Designing a minibinder against RNA 2',3'-cyclic phosphodiesterase

The target is RNA 2',3'-cyclic phosphodiesterase: MRAFLGISISEDLKNKILNIQKKFSAFDIKFVEPENLHFNLKFFREIENENIEKLRRVVEEIVKKYQPFDIEIRGLGVFPNKSYIRVVWIGVKEGYNNLMSLVEEIQNSIEDLGFVKEEKFVPHLTLGRVRTARNEEELKKLVEELQDVEIGSMKIDSIKLFQSKLSPKGPVYEEVFNAKI

The starting binder is: LTKEDLEYHLQQSIPFDMEYDELLEKIEGMDEESKEKLKQKIKKLKKAKEENDEEELDKTKNDIFKFIDSQ

Co-folded model of the target and the binder:
């Protein structure tokens, strides 16, 4: 199955995120739907059912070492870079080091299961993906104006595995397991 | 150029949230000449990464996305 490890966005932040997405409404951007808002921690292209149970056990053992912690969702970023904007996202400020430590431990432990470690992990909440490159200079200006935008804080208290399924309306994410911290 | 090779090299340079399936659909819809051009751009990306050349890596990533978007 196609799957990823992720963290769901808390419900109380979704309206604030929607309001930020609306600031980009003049651009040709496919916005992430409220039900799909998440932090992606690791993407698995294809994962066999046998490996899902192994992954669950590894992730559960890792999260036992942690206490729930808060993150501050703040600061607008882009991919691949500011010279050519394809993805607009919001980053993490407070709690960044705690999140990075958790992700690095997960990445290192799943490498022993034969998964490729991501070399440049950037914690990010995707707002949307640019469909066409028109109005690029105006988009760059808006990105700079919002570079310090603040969403709020949320508690990191679980890591989930989601199955990603394609539908006519885009990806649908279904929870496969939930590893509570 | 396999689907796995492309996914591997892009994922090493760009986080998963690029909606990999949409990207693959564009690539699968390319003619053979365009796929060959993309293969050459992936080779440049791989070389820039192996050499730790951050400026060339950024340039090559932009070239790849601009090329895919033009298709």
């Amino acid at each position: 199955m196609r799957a990823f490890l992720g963290i769901s966005i808390s419900e109380d932040l979704k309206n604030k995120i929607l309001n930020i997405q609306k600031k980009f409404s003049a651009f040709d951007i496919k916005f992430v739907e409220p039900e799909n808002l998440h932090f992606n921690l690791k993407f698995f292209r294809e994962i066999e059912n046998e490996n899902i149970e192994k992954l669950r056990r590894v992730v559960e053992e890792i999260v036992k070492k942690y206490q729930p912690f808060d993150i501050e969702i703040r600061g607008l970023g882009v991919f691949p870079n500011k010279s050519y904007i394809r993805v607009v996202w919001i980053g993490v400020k407070e709690g960044y080091n705690n999140l990075m430590s958790l992700v690095e431990e997960i990445q290192n432990s799943i490498e022993d299961l034969g998964f490729v470690k991501e070399e440049k992990f950037v914690p990010h909440l995707t707002l949307g993906r640019v469909r066409t490159a028109r109005n690029e200079e105006e988009l760059k200006k808006l990105v700079e104006e919002l570079q310090d935008v603040e969403i709020g804080s949320m508690k990191i208290d679980s890591i989930k595995l989601f199955q990603s399924k394609l539908s006519p309306k885009g990806p649908v994410y279904e929870e496969v397991f939930n590893a509570k911290i | 150029l396999t689907k796995e090779d492309l996914e591997y090299h892009l994922q090493q340079s760009i986080p998963f949230d690029m909606e990999y399936d949409e990207l693959l659909e564009k690539i699968e819809g390319m003619d053979e000449e365009s796929k060959e051009k993309l293969k050459q751009k992936i080779k440049k990306l791989k070389k820039a990464k192996e050499e730790n050349d951050e400026e060339e890596l950024d340039k090559t990533k932009n070239d790849i996305f601009k090329f895919i978007d033009s298709q």

All structures and binding outcomes here are computed predictions, and none comes from an experiment.

What happens if the starting binder takes I to Q at position 14, M to E at position 18 and D to S at position 31?

Result: The variant is predicted to bind more tightly and becomes the best design so far. In helix 2, M18 lay against the target's V87. E18 instead meets R2, F4, F43 and Y173, hydrogen bonding to Y173 and, through the backbone, to R2. These polar links may explain the gain, since the loop residues contribute little directly: Q14 grazes the target and S31 stays clear.

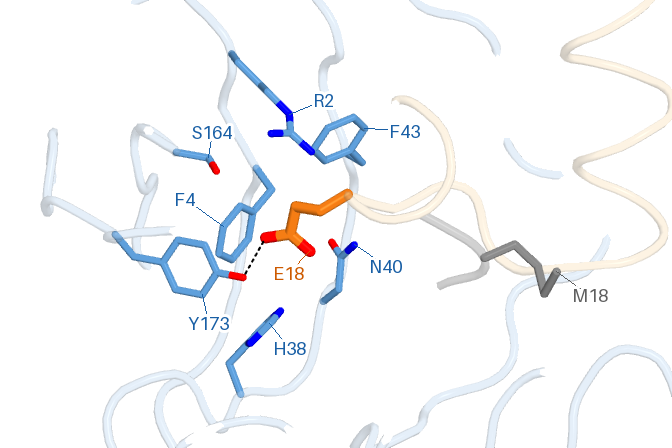
M to E at position 18 near the target's R2, F43 and Y173, with the old binder laid onto the new pose, the old side chain gray, the new one orange and target residues blue. Each close-up shows one of several predicted models, with close polar atoms joined by dashes; the text goes by what most predictions agree on, which may be fewer bonds.

What about Y to K at position 8, Q to E at position 11 and D to I at position 21?

Result: Predicted binding is essentially unchanged, and the substitutions are dropped. In helix 1, K8 loses tyrosine's hydrogen bond to the target's E119, while E11 bonds to that residue's backbone but brings like charges together. In helix 2, I21 gives up salt bridges to the target's R2 and R45, apparently at little net cost.

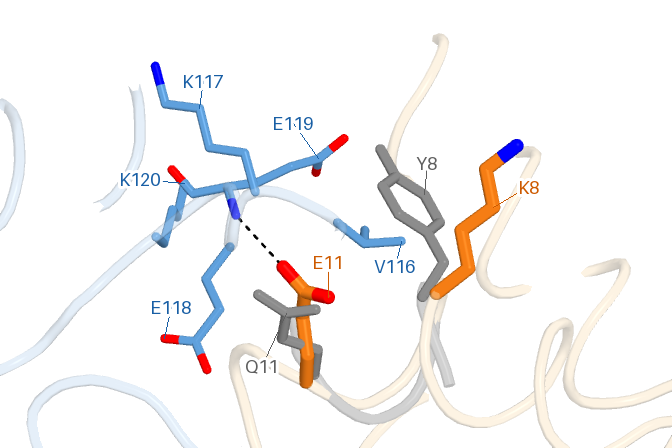
Q to E at position 11 and Y to K at position 8, by the target's E118 and E119.

How does the binder respond to F to L at position 16, E to Q at position 19 and L to I at position 23?

Result: It scores about level with the best design so far, which stays. In the loop, L16 rests on the target's F43 and makes a backbone hydrogen bond to N40. Q19 still touches the target's R129 but loses the salt bridges to it and R86, so that charge seems dispensable. Position 23 remains peripheral.

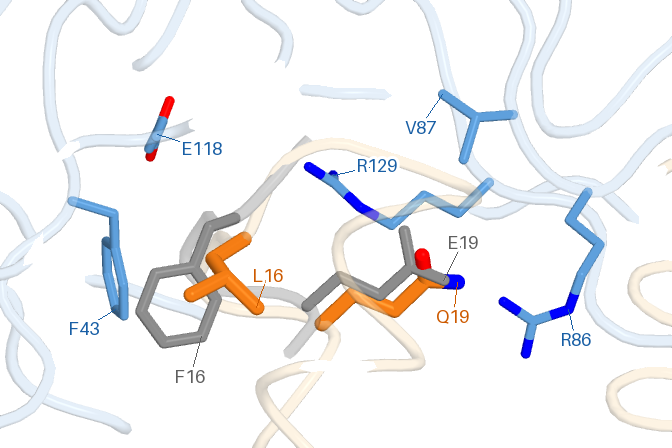
F to L at position 16 and E to Q at position 19, with the target's F43, R86 and R129.

What follows in helix 4 from K to T at position 61 and K to R at position 66?

Result: The modelled interaction gets stronger, and both substitutions are kept. T61 meets the target's P80, where lysine made no lasting contact. R66 still lies against the target's Y84 and adds a salt bridge to E136, plausibly helped by its broad charged tip. Either could be responsible.

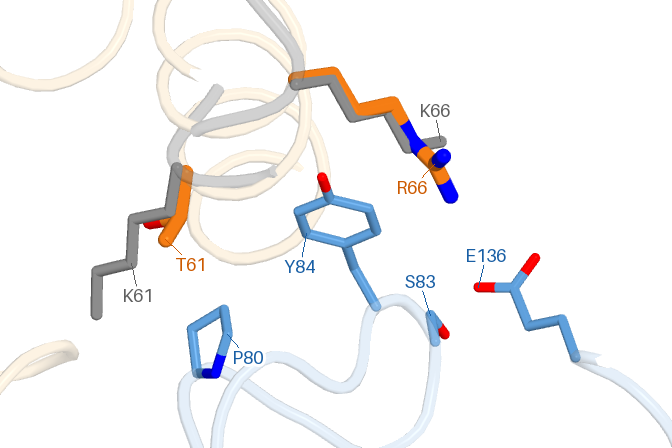
K to R at position 66 and K to T at position 61, with the target's P80, Y84 and E136.

What do S to Q at position 13, D to E at position 58 and D to S at position 63 do?

Result: This variant is a better predicted binder and is carried forward. In helix 4, E58 keeps aspartate's contact with the target's N81 and adds a hydrogen bond to S83, perhaps through its longer reach. Q13 only brushes the target and S63 makes no contact. Elsewhere, the binder's Y20 settles against the target's R45.

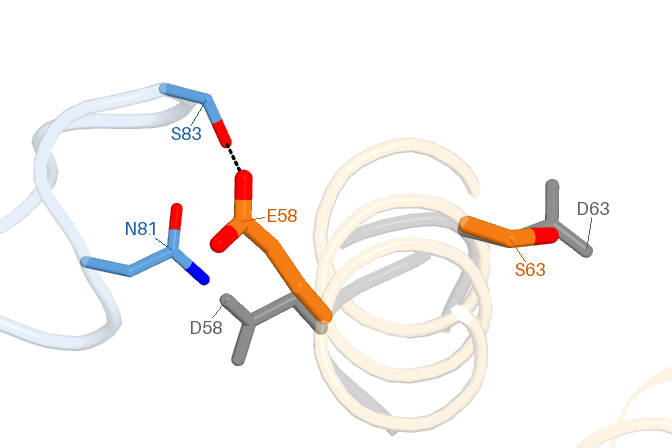
D to E at position 58 and D to S at position 63, with the target's N81 and S83.

Now what of E to T at position 19, L to D at position 23 and K to I at position 49?

Result: Predicted binding is much weaker, so the variant is discarded. T19 loses contact with the target's R129, D23 forms a salt bridge with the target's R45, and I49 in helix 3 stays off the interface. The binder moves, suggesting that the new charge pair comes at the expense of the existing fit.

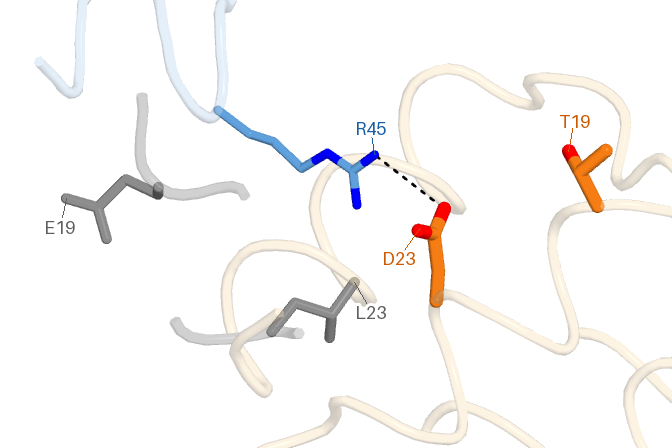
E to T at position 19 and L to D at position 23, with the target's R45 and the old binder laid onto the new pose.

How do D to N at position 17, E to M at position 18 and D to P at position 21 fare?

Result: They score far below the best design so far and are dropped. All three acids formed salt bridges: D17 and E18 with the target's R129, D21 with R2 and R45. These vanish as the binder is displaced, with M18 landing by the target's F79 and H124. Proline may also distort helix 2.

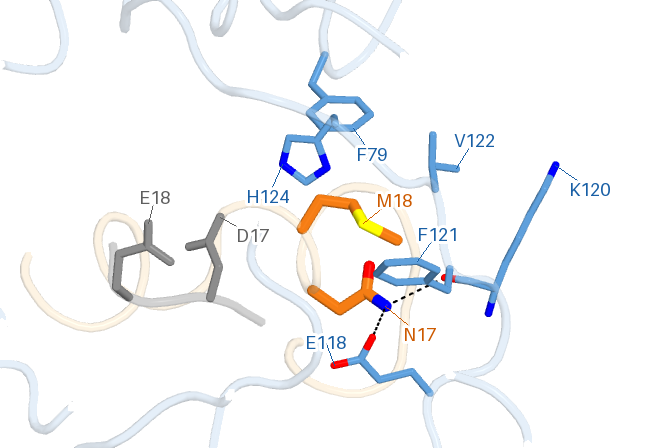
E to M at position 18 and D to N at position 17, near the target's F79, E118 and H124, with the old binder laid onto the new pose.

What comes of K to W at position 3, N to L at position 62 and F to K at position 65?

Result: The variant is a far poorer predicted binder and is set aside. It cannot be placed reliably on the target, so its contacts are unknown. Previously N62 hydrogen bonded to the target's N81 and S83, and F65 lay against P80, Y84 and R86. Leucine cannot make those bonds and lysine lacks a ring, which may undo the grip of helix 4.

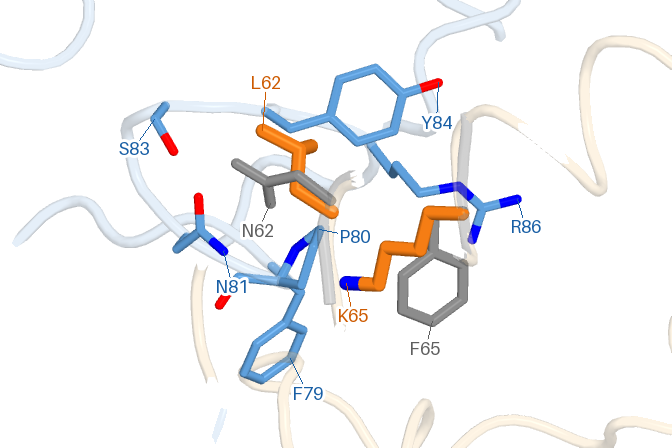
N to L at position 62 and F to K at position 65, with the variant laid onto the earlier pose by the target's P80, N81, S83 and Y84.

What happens in helix 2 with D to S at position 21 and E to R at position 22?

Result: The modelled interaction holds steady, and neither is kept. S21 trades salt bridges for a hydrogen bond to the target's R2 and contact with F43 and R45. R22 puts positive charge near the target's R2 and R129, with no evident net penalty.

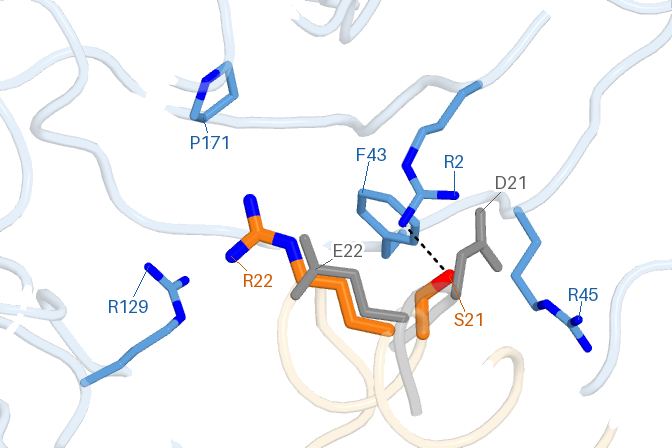
D to S at position 21 and E to R at position 22, with the target's R2, R45 and R129.

And with E to Q at position 19, D to Y at position 21 and F to W at position 65?

Result: The variant scores above the best design so far and replaces it. Y21 lies against the target's R2, F43 and R45 and hydrogen bonds to the R45 backbone. An aromatic ring suits both phenylalanine and the flat face of arginine. W65 keeps its target partners P80, Y84 and R86, perhaps covering them more fully. Q19, like glutamate, touches the target's R129.

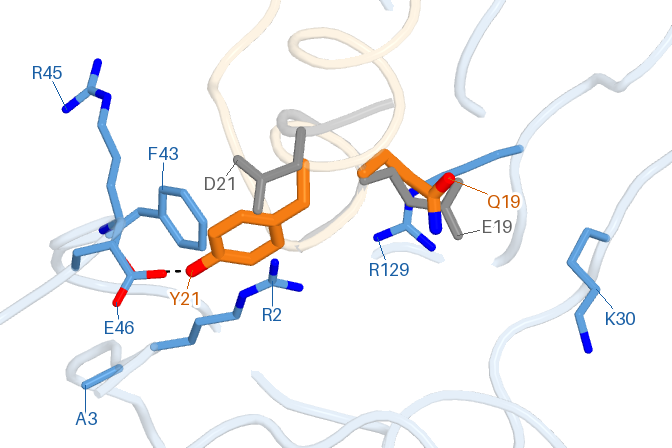
D to Y at position 21 and E to Q at position 19, with the target's R2, F43, R45 and R129.

What is the effect of Y to S at position 21, E to D at position 25 and K to E at position 43?

Result: The variant is predicted to bind far more weakly and is dropped. Of tyrosine's target partners, S21 keeps only F43, and the neighboring Y20 loses its contacts too. D25 gains a salt bridge to the target's R45, apparently a poor exchange for the rings. The binder's E43 makes no contact.

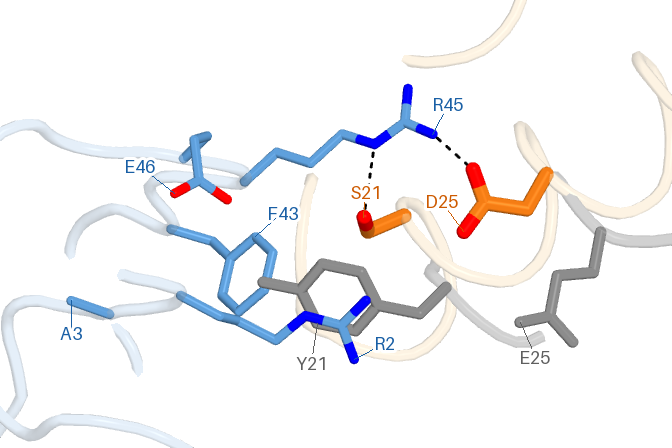
Y to S at position 21 and E to D at position 25, with the target's R2, F43 and R45.

What if D to E at position 5, Y to S at position 21 and W to F at position 65 come together?

Result: The modelled interaction gets much weaker, and the best design so far stands. S21 merely skims the target's R2, and the binder's F16 and Y20 lose hold of R45. F65 touches the same residues as tryptophan, and E5 touches none. Either shrunken side chain could contribute.

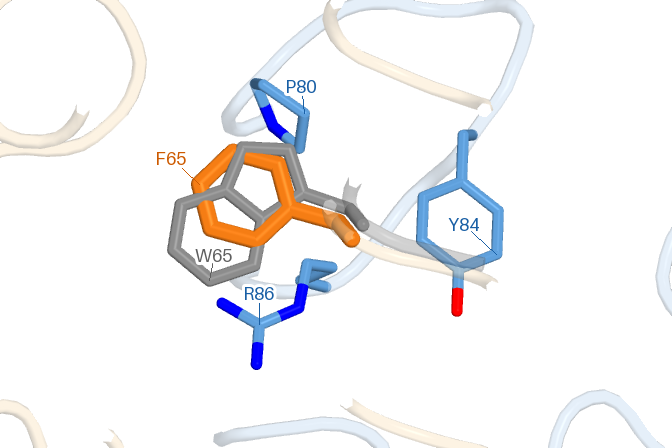
W to F at position 65, with the target's P80, Y84 and R86.

What about E to R at position 22 with W to F at position 65?

Result: This pair scores far lower and is rejected. R22 has no lasting contact and F65 keeps the same partners, so their contacts do not explain the drop. Since R22 was tolerated earlier, the smaller ring is the likelier cause, though it is never tested alone.

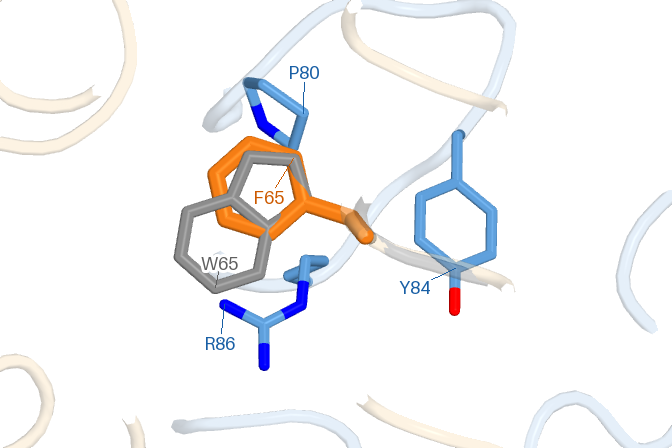
W to F at position 65 beside the target's P80, Y84 and R86.

Where do H to Y at position 9, L to D at position 23 and E to D at position 25 lead?

Result: They give a much poorer predicted binder and are not kept. The binder docks differently, with Y9 of helix 1 on the target's F43 and R45, D23 salt bridged to R45, and D25 free. None of these positions held the target before. Aspartate at 23 again accompanies a move, perhaps because losing leucine loosens the binder's fold.

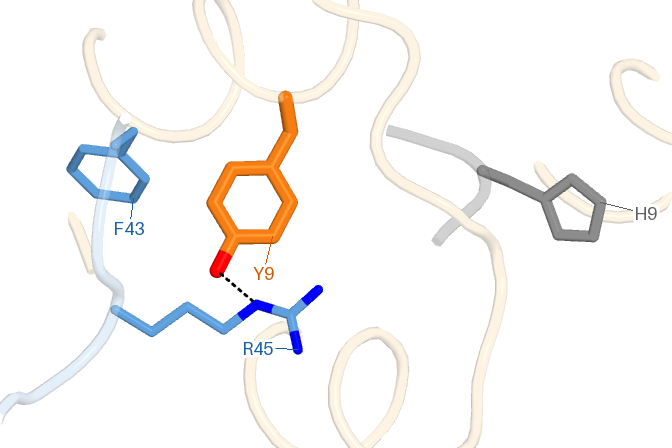
H to Y at position 9 by the target's F43 and R45, with the old binder laid onto the new pose.

How about E to D at position 7, D to E at position 17 and Y to R at position 20?

Result: Predicted binding weakens sharply, and all three are dropped. The shorter D7 loses the salt bridge to the target's R45. As the binder slides, E17 pairs with the target's K42 instead of R129, and R20 pairs with E118 where tyrosine covered F43 and R45. Preserving charge at 7 and 17 does not preserve their partners.

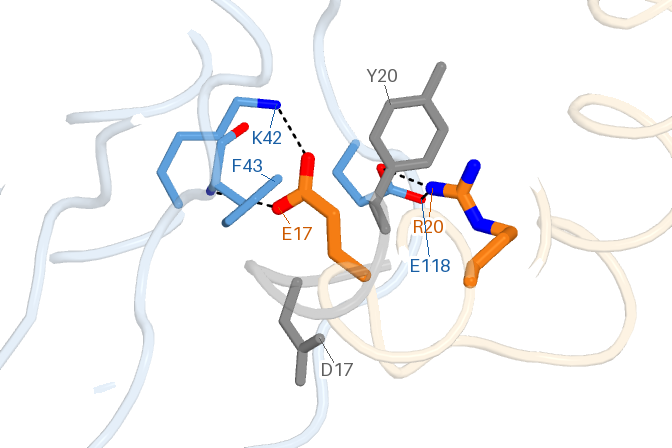
D to E at position 17 and Y to R at position 20, by the target's K42, F43 and E118, with the old binder laid onto the new pose.

What follows from E to P at position 7, Y to L at position 21 and R to H at position 66?

Result: The variant scores far below the best design so far, which remains. P7 and H66 lose salt bridges to the target's R45 and E136, respectively. L21 touches only the target's R2, suggesting that hydrophobic bulk cannot replace tyrosine's ring and hydrogen bond.

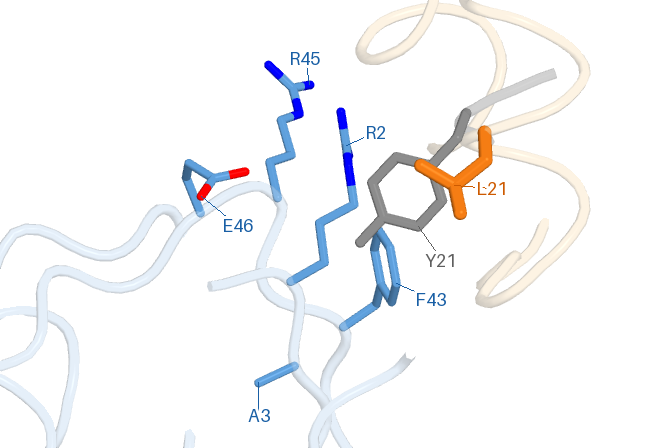
Y to L at position 21, with the target's R2, F43 and R45.

What do F to Y at position 16 and Y to S at position 21 bring?

Result: The modelled interaction is far weaker, and the pair is discarded. Y16 retains contact with the target's F43 and R45 and adds a backbone hydrogen bond to N40, while S21 loses R2 and R45. The loss probably lies at 21, where serine could stand in for aspartate but seemingly not for tyrosine.

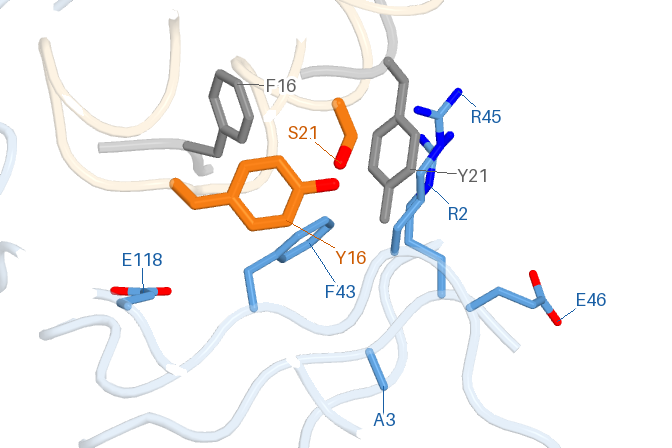
Y to S at position 21 and F to Y at position 16, with the target's R2, F43 and R45.

What happens with Y to I at position 8, N to R at position 62 and R to Y at position 66?

Result: The variant is predicted to bind much more weakly and is dropped. I8 loses the target's E119. R62 takes over the salt bridge to the target's E136 that Y66 cannot make, but gives up the hydrogen bond to N81 and approaches the positive K140. Asparagine probably fits this polar loop better.

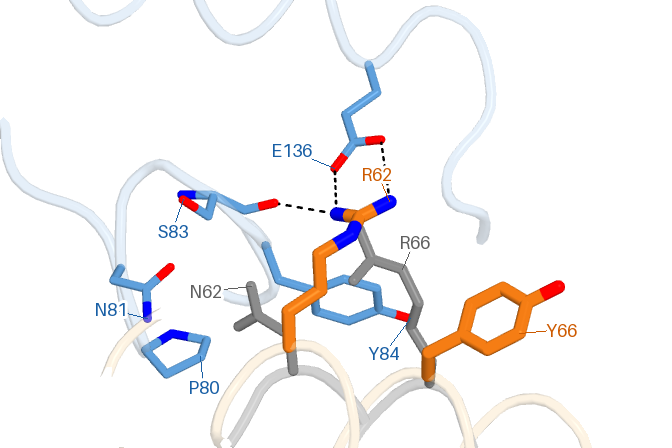
N to R at position 62 and R to Y at position 66, with the target's N81, Y84 and E136.

The best design overall is the variant that introduced Q19, Y21 and W65, which also carries Q13, Q14, E18, S31, E58, T61, S63 and R66. It is predicted to bind far more tightly than the starting binder, with a confidently modelled interface.

Its sequence is: LTKEDLEYHLQQQQPFDEQYYELLEKIEGMSEESKEKLKQKIKKLKKAKEENDEEELEKTTNSIWRFIDSQ

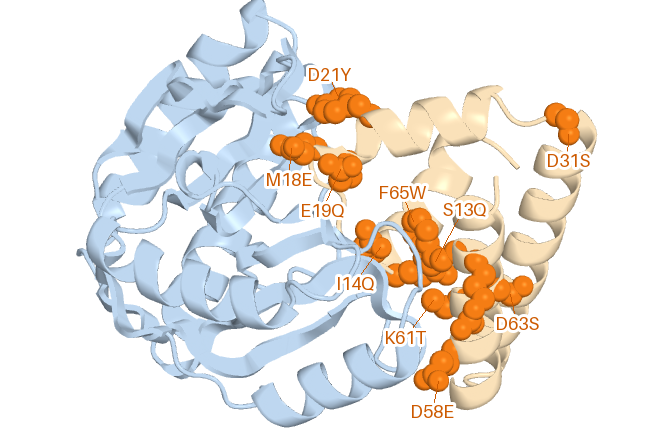
The final complex, with the target pale blue, the binder pale orange and side chains that differ from the start as orange spheres.

What does this target want from a binder? The predictions favor aromatic side chains on two patches: the binder's F16, Y20 and Y21 around the target's F43 and R45, and W65 against P80, Y84 and R86. Around the latter, they favor polar E58 and N62 for the target's N81 and S83, T61 for P80, and R66 for E136. The binder's acids E7, D17 and D69 pair with the target's R45, R129 and R86, respectively, while Y8 and Q11 hydrogen bond to E119 and E118.

Since substitutions came in groups, individual credit remains an inference. Still, the predictions argue against shrinking Y21 or W65, replacing N62, putting aspartate at 23 or proline in the contacting helices, and giving up aromatic contact for a new salt bridge.